A surface that mixes charged and nonpolar groups poses a double problem: a binder must cover the oily parts while compensating every polar group it deprives of water. The site considered here, formed by helices and a connecting loop, belongs to a SWIM-type domain-containing protein from Euteleostomi, and the binder is an antibody Fv. All structures and outcomes are computed, with each effect judged by the score of a predicted interface and none confirmed by experiment.

Target sequence: MDPSLPVIAEELLQEIQKSFRETSQISDELLLALRFVFGTSVVPALDLVDRQSVTRFVSPSGRTVYQVVGSSGKLYTCYASCHFCSCPAFAFSVLRKGDNLVCKHILAIYLSRATGACQEQSISNQHLTALLLPEEK

Starting Fv: VH: QVQLVQSGAEVKKPGASVKVSCKASGYIFEVVAINWMRQAPGQGLEWMGWIRALGDKTKYADKFQGRVTFTLDTSISTAYMELSRLRSDDTAVYYCARFPGVYAKRLAYWGQGTLVTVSS VL: DVVMTQSPLSLPVTLGQPASISCRSSQSLLDSDGDNLLHWYLQKPGQSPQLLIYKASNRASGVPDRFSGSGSGTDFTLKISRVEAEDVGVYYCMQALEYPYTFGQGTKLEIK

Folding the sequences together gives this model.
Amino acid sequence: MDPSLPVIAEELLQEIQKSFRETSQISDELLLALRFVFGTSVVPALDLVDRQSVTRFVSPSGRTVYQVVGSSGKLYTCYASCHFCSCPAFAFSVLRKGDNLVCKHILAIYLSRATGACQEQSISNQHLTALLLPEEK
Amino acid sequence: QVQLVQSGAEVKKPGASVKVSCKASGYIFEVVAINWMRQAPGQGLEWMGWIRALGDKTKYADKFQGRVTFTLDTSISTAYMELSRLRSDDTAVYYCARFPGVYAKRLAYWGQGTLVTVSS
Amino acid sequence: DVVMTQSPLSLPVTLGQPASISCRSSQSLLDSDGDNLLHWYLQKPGQSPQLLIYKASNRASGVPDRFSGSGSGTDFTLKISRVEAEDVGVYYCMQALEYPYTFGQGTKLEIK
């Protein structure tokens, strides 16, 4: 079963997208609502957005995956459609403890899409499959 | 209540430096730029630049490059503007002001102003 | 630098009458999204400036609807439909398209 955002969180993200298309800003009121709903992920997620750290890869089959460049240069693979991220914070704070709705990487994906800051790249089906496979150690 | 509160008036001699503080009462101080302007007596407004903790970004107007330094202390939500090697024509009211959100480029909230007088 | 030119520089007005202030920029203020990055401020006597109009035509929060802005590109107008005593002060236009941000010279509105 895919985790889903609460209705209020999803409505907030939709309102940010609509408001940004009209005004090209995220207002103080929306920023406060973001902090209320998403907590401590907001500031780090905005930093990722500002650095243009989010890339959407799209295959000819229409499959998509997101890649987020962390502050250390480490790459995180994320599937926004099922609220998944390969980062330790997703595994611990979201899945195990349930303290956060999403990790900063997933929130950065939502905010990058809402603000038009998301980079787009076409990718072959073979390269997409490589991104989906766990890293071998 | 969202407020920008500046430090008090200062009198300085030519060649000295002045440091003006601007304390913000805001929820997300780190993500919104603090801008600095000045207004000489009887004159219009002049933009000096801005600073933002998010992304560690600073922009100075070319006129002030090399003489002005902006800093932040996010632990107390305070911005600072330091202007060095003061001249008599630096006598002005100095304002901090902030954008109303991220990526906005308009000065929605202003401090009360700080009069800096440079007298020989 | 973008030069902002206001007219008139002095504007005596009878209470209850309309007022109009012009602002012209030395270059277009349209950004790539089609927004005019031109803002209007009022500095009341002894006070800090306050934002009135942003992006040429949008009223800031708490600004009465007697204030309106119009114009595009290089020519902009602020209108007050019925001047009240509290409207006294200096009005500035500001461009935020290019660094450095620049202000007009100001228009001093007074009640005659």

Residues are numbered sequentially along each chain, without an antibody numbering scheme. Each mutant is made from the running best, initially the starting Fv, and compared with it.

VH G55D places a carboxylate in CDR-H2, where the glycine only grazes target D47. The substitution is predicted to be severely damaging. The mutant cannot be placed reliably on the target, so its contacts are unknown. A plausible cause is repulsion between the added acid and target D47 and D50.

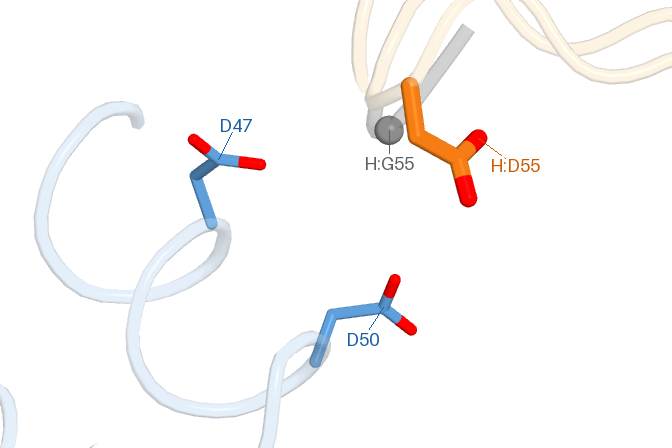
VH G55D, laid onto the earlier design's pose near target D47 and D50, with the old residue gray, the new one orange and target residues blue. Dashes in these pictures mark polar contacts in a single prediction; the description keeps to bonds found in a majority of the models.

VH L54Y alters the neighboring leucine, which rests against target L46 and D47. Predicted affinity is lower, and no dependable binding geometry emerges. The longer, rigid phenol may fit poorly where a branched aliphatic group lies close to the helix.

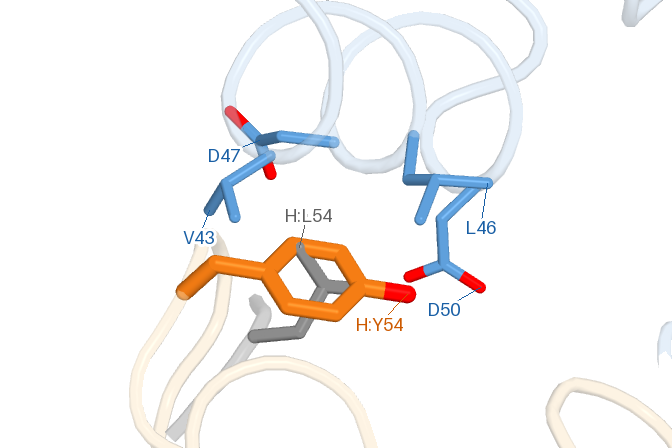
VH L54Y with target V43, L46, D47 and D50.

At the base of CDR-H3, VH R98Y replaces an arginine that forms a salt bridge with target D28. This mutant is far inferior by the score, and its position on the target is uncertain. Tyrosine cannot supply a positive charge, so loss of the ion pair is a likely contributor.

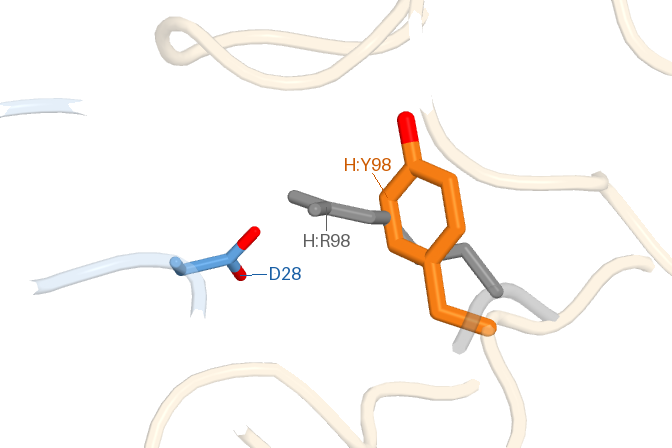
VH R98Y, superimposed on the earlier design's pose, with target D28.

VH G55N puts an amide in place of the glycine that brushes target D47. It is predicted to be tolerated, scoring about the same, and the starting Fv remains the running best. The asparagine hydrogen-bonds with target D47, D50 and R51. VH L54 also gains contact with target D50, while VH Y27 parts from target L32. Since asparagine and aspartate are nearly equal in size, the penalty for G55D probably arises from charge.

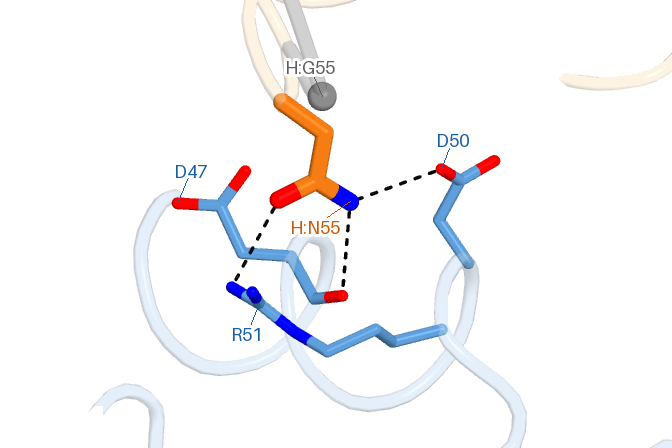
VH G55N beside target D47, D50 and R51.

VL D33K reverses the charge of a CDR-L1 residue that has no consistent contact with the target. Predicted affinity is higher, and the mutant becomes the running best. The lysine donates a hydrogen bond to the backbone of target T115. Its reach and its ammonium group probably allow an interaction unavailable to aspartate, though removal of the negative charge may also help.

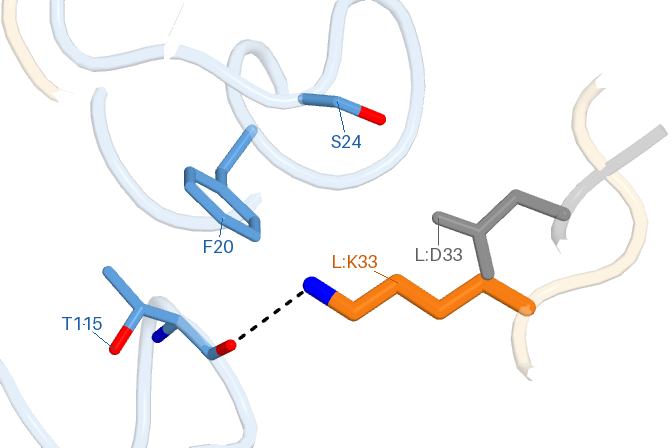
VL D33K with target F20, S24 and T115.

VH K57E reverses a charge in CDR-H2, where the lysine pairs with target D50. The substitution is predicted to be damaging. Glutamate now lies close to that aspartate, and a hydrogen bond from VL D35 to target S24 also disappears. Turning an attraction into a repulsion is the simplest explanation.

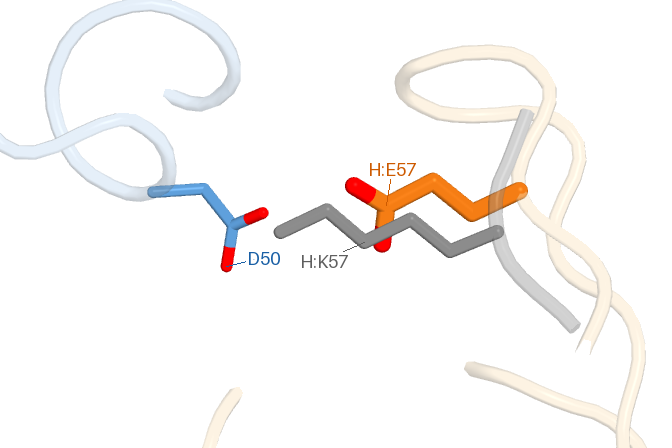
VH K57E and target D50.

In CDR-H3, VH Y103V shortens a side chain that lies against target F20. The mutant is inferior by the score. Valine still meets F20, and VH P100 gains contact with target Q25, but hydrogen bonds are lost between the backbones of VH V102 and target I26, between VH R106 and target Q25, and between VL D35 and target S24. The ring may therefore help to seat the loop so that surrounding polar groups line up.

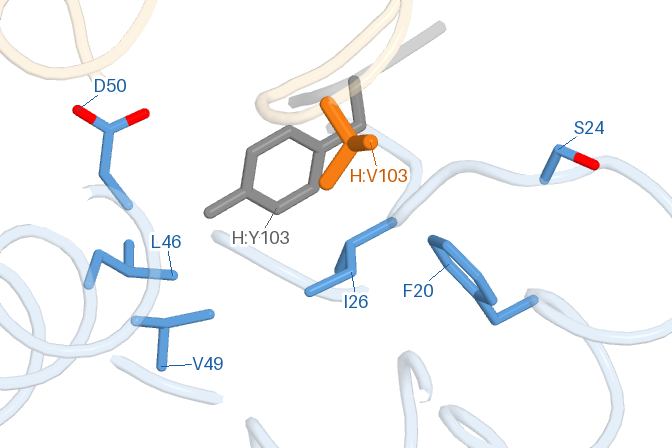
VH Y103V among target F20, S24, I26, L46, V49 and D50.

VH K57Y exchanges the lysine paired with target D50 for a neutral aromatic residue. Predicted affinity is lower. The tyrosine makes only glancing contact with target D50 and R51. Elsewhere, VH P100 settles against target Q25 and VH Y103 against target I26 and T115, while VH R106 loses its hydrogen bond to Q25. Because both neutral and acidic replacements fall short, the positive charge itself appears to matter.

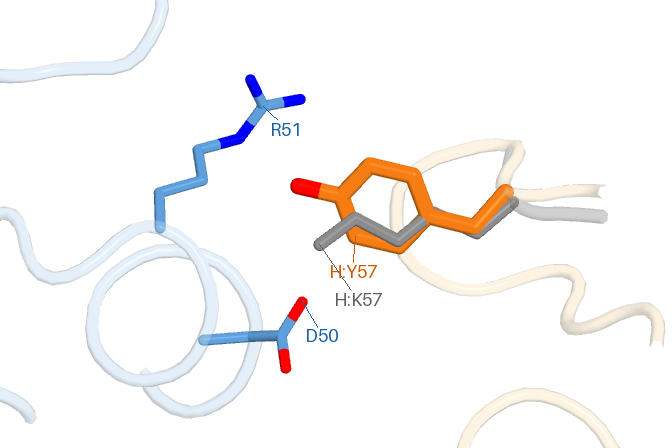
VH K57Y with target D50 and R51.

VL K33Y replaces the lysine that hydrogen-bonds to the backbone of target T115. This is predicted to be damaging, so lysine stays. The tyrosine scarcely reaches T115 and does not reproduce the bond, suggesting that a flexible, cationic donor serves here in a way that length alone does not.

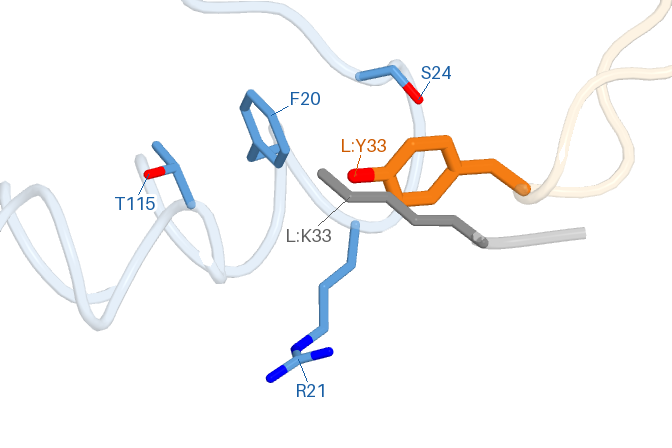
VL K33Y near target F20, R21, S24 and T115.

VH Y103H substitutes an imidazole for the phenol that contacts target F20. Predicted affinity is essentially unchanged, and the running best keeps its tyrosine. Histidine maintains the F20 contact without the hydrogen-bond losses seen with valine. A flat aromatic ring seems to be the useful feature, with the tyrosine hydroxyl dispensable.

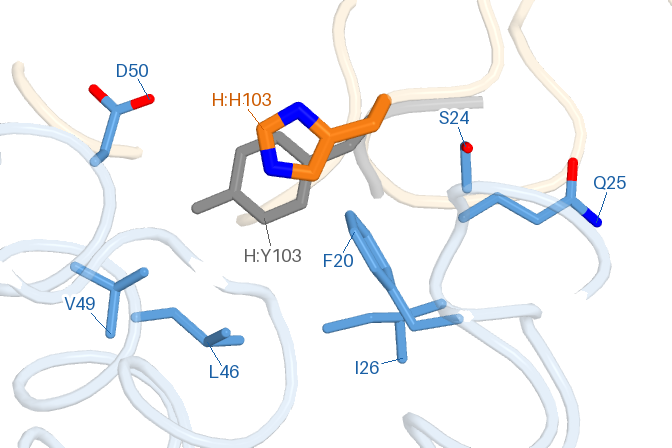
VH Y103H with target F20, S24, Q25, I26, L46, V49 and D50.

In CDR-H1, VH V31T swaps a methyl for a hydroxyl on a side chain nestled against target L31 and V43. By the score, the mutant is inferior. Threonine only skims target L31, V43 and L46. Contacts in CDR-H3 shift as well: target Q25 passes from VH A104 and R106 to VH P100 and G101, and VH Y103 bonds to the backbone of target L46. With shape nearly conserved, the likely cost is a polar group on a nonpolar patch.

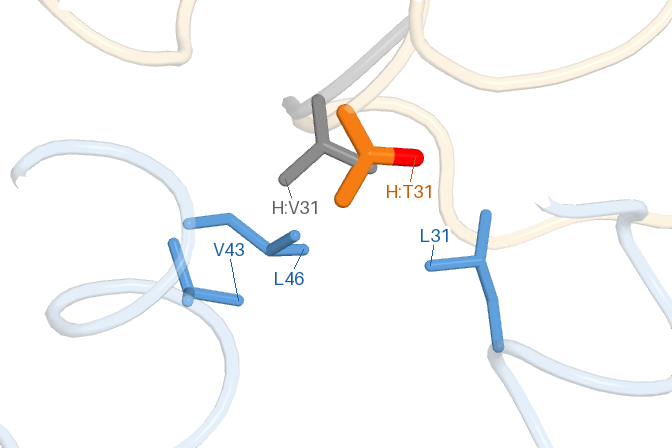
VH V31T with target L31, V43 and L46.

VH R106E reverses the charge of a CDR-H3 residue that hydrogen-bonds to target Q25. The substitution is predicted to be advantageous and joins VL D33K in the running best. Glutamate also bonds to Q25, whose amide can act as either donor or acceptor. The contacts thus leave the gain unexplained, although a better charge balance within the binder's own loop is possible.

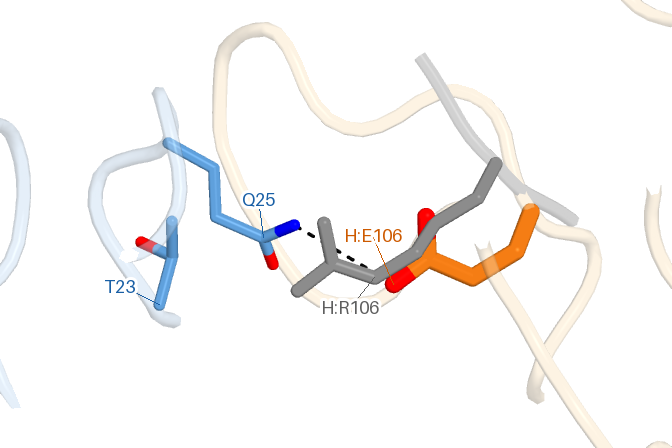
VH R106E beside target T23 and Q25.

VH R52G removes a CDR-H2 side chain that forms a salt bridge with target D50. Predicted affinity is lower than that of the running best. Glycine makes no persistent contact with the target, and VH K57 apparently cannot make up for the missing arginine.

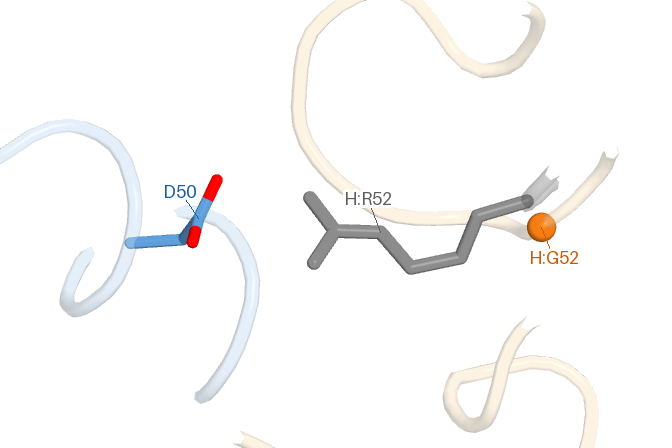
VH R52G and target D50.

VH P100K changes a CDR-H3 proline whose backbone hydrogen-bonds to that of target D28. It is predicted to be tolerated but brings no clear gain and is not carried forward. The lysine loses that bond and only brushes target Q25 and D28. Contacts of VH Y27 with target D28 and of VH V31 with target L46 also lapse, while VH L54, G55 and V102 engage target D50, D47 and I26, respectively. These gains and losses may roughly cancel.

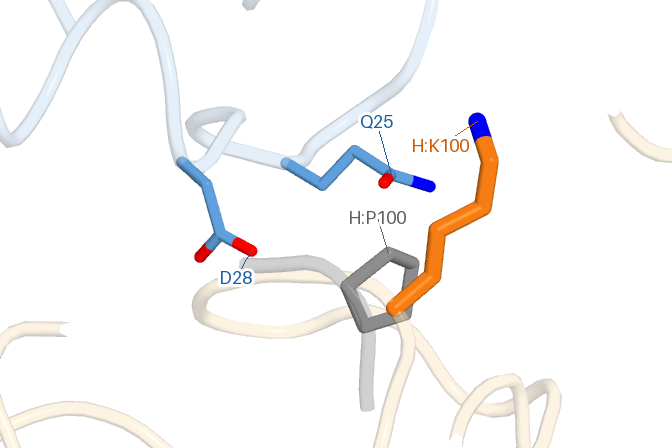
VH P100K with target Q25 and D28.

VH G26R adds a long cationic side chain in CDR-H1, where glycine is in marginal contact with target L32. The mutant is equivalent by the score, leaving the running best unchanged. Arginine touches L32 just as lightly, which suggests a peripheral position with room to spare and no partner for the charge.

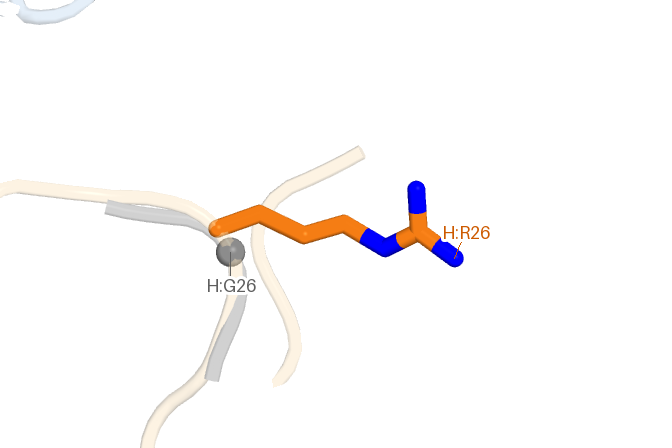
VH G26R, with no target residue close enough to be drawn.

VH V102L lengthens a CDR-H3 residue whose side chain meets target L31 and whose backbone bonds to that of target I26. The mutant is superior by the score and becomes the running best. Leucine keeps the backbone bond and now lies against I26 instead of L31. Hydrogen bonds appear from the VH G55 backbone to target D47 and from VH Y103 to target D50, while VH V31 loses target V43 and VH E106 loses its bond to target Q25. The larger side chain probably fits the local surface better, though the accompanying shifts may contribute.

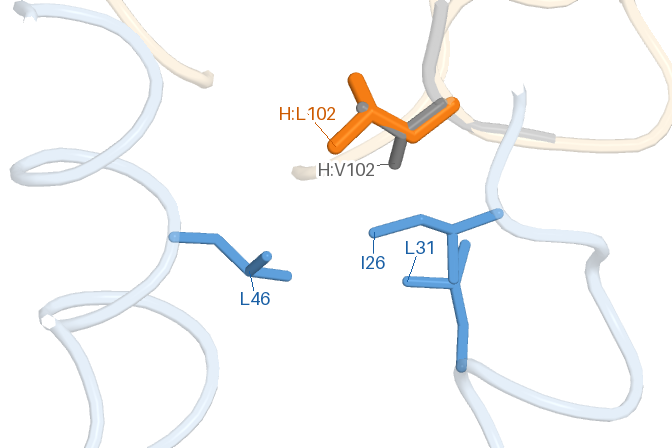
VH V102L with target I26, L31 and L46.

The best design overall combines VL D33K with VH V102L/R106E. It is far superior to the starting Fv by the score, and its interface is predicted with confidence.

Final Fv: VH: QVQLVQSGAEVKKPGASVKVSCKASGYIFEVVAINWMRQAPGQGLEWMGWIRALGDKTKYADKFQGRVTFTLDTSISTAYMELSRLRSDDTAVYYCARFPGLYAKELAYWGQGTLVTVSS VL: DVVMTQSPLSLPVTLGQPASISCRSSQSLLDSKGDNLLHWYLQKPGQSPQLLIYKASNRASGVPDRFSGSGSGTDFTLKISRVEAEDVGVYYCMQALEYPYTFGQGTKLEIK

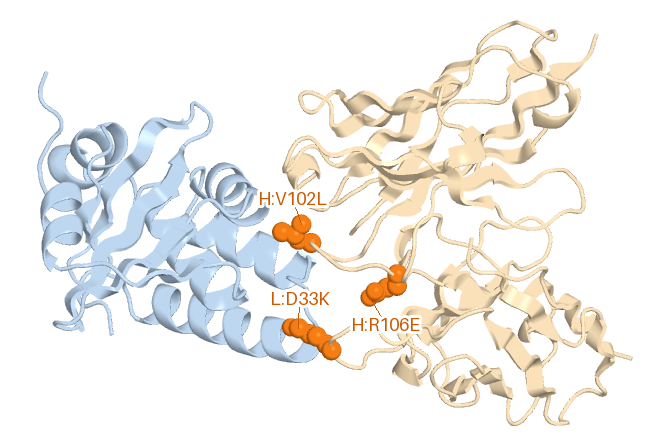
The whole final complex, with the target pale blue, the binder pale orange and the side chains that differ from the start as orange spheres.

The predictions favor a binder that meets this target's acids with positive charge: VH R52 and K57 at target D50, and VH R98 at target D28. They favor aliphatic side chains on the nonpolar surface, with VH I28 against target L31, L32 and R35, VH V31 against target L31 and L46, and VH L54 beside target L46. In CDR-H3, the backbones of VH P100 and L102 pair with target D28 and I26, leucine is preferred to valine at VH 102, and an aromatic ring at VH 103 covers target F20. Lysine is the preferred residue of those tried at VL 33, bonding to target S24 in the final model, while VL K55 reaches the backbone of target T23.

The same predictions argue against acids at VH 55 or 57, removal of the salt-bridging cations, a hydroxyl at VH 31, a bulky ring at VH 54 and a small branched residue at VH 103. Their charge preference is local, since glutamate outranks arginine at VH 106, so each charged group is best chosen for its immediate surroundings.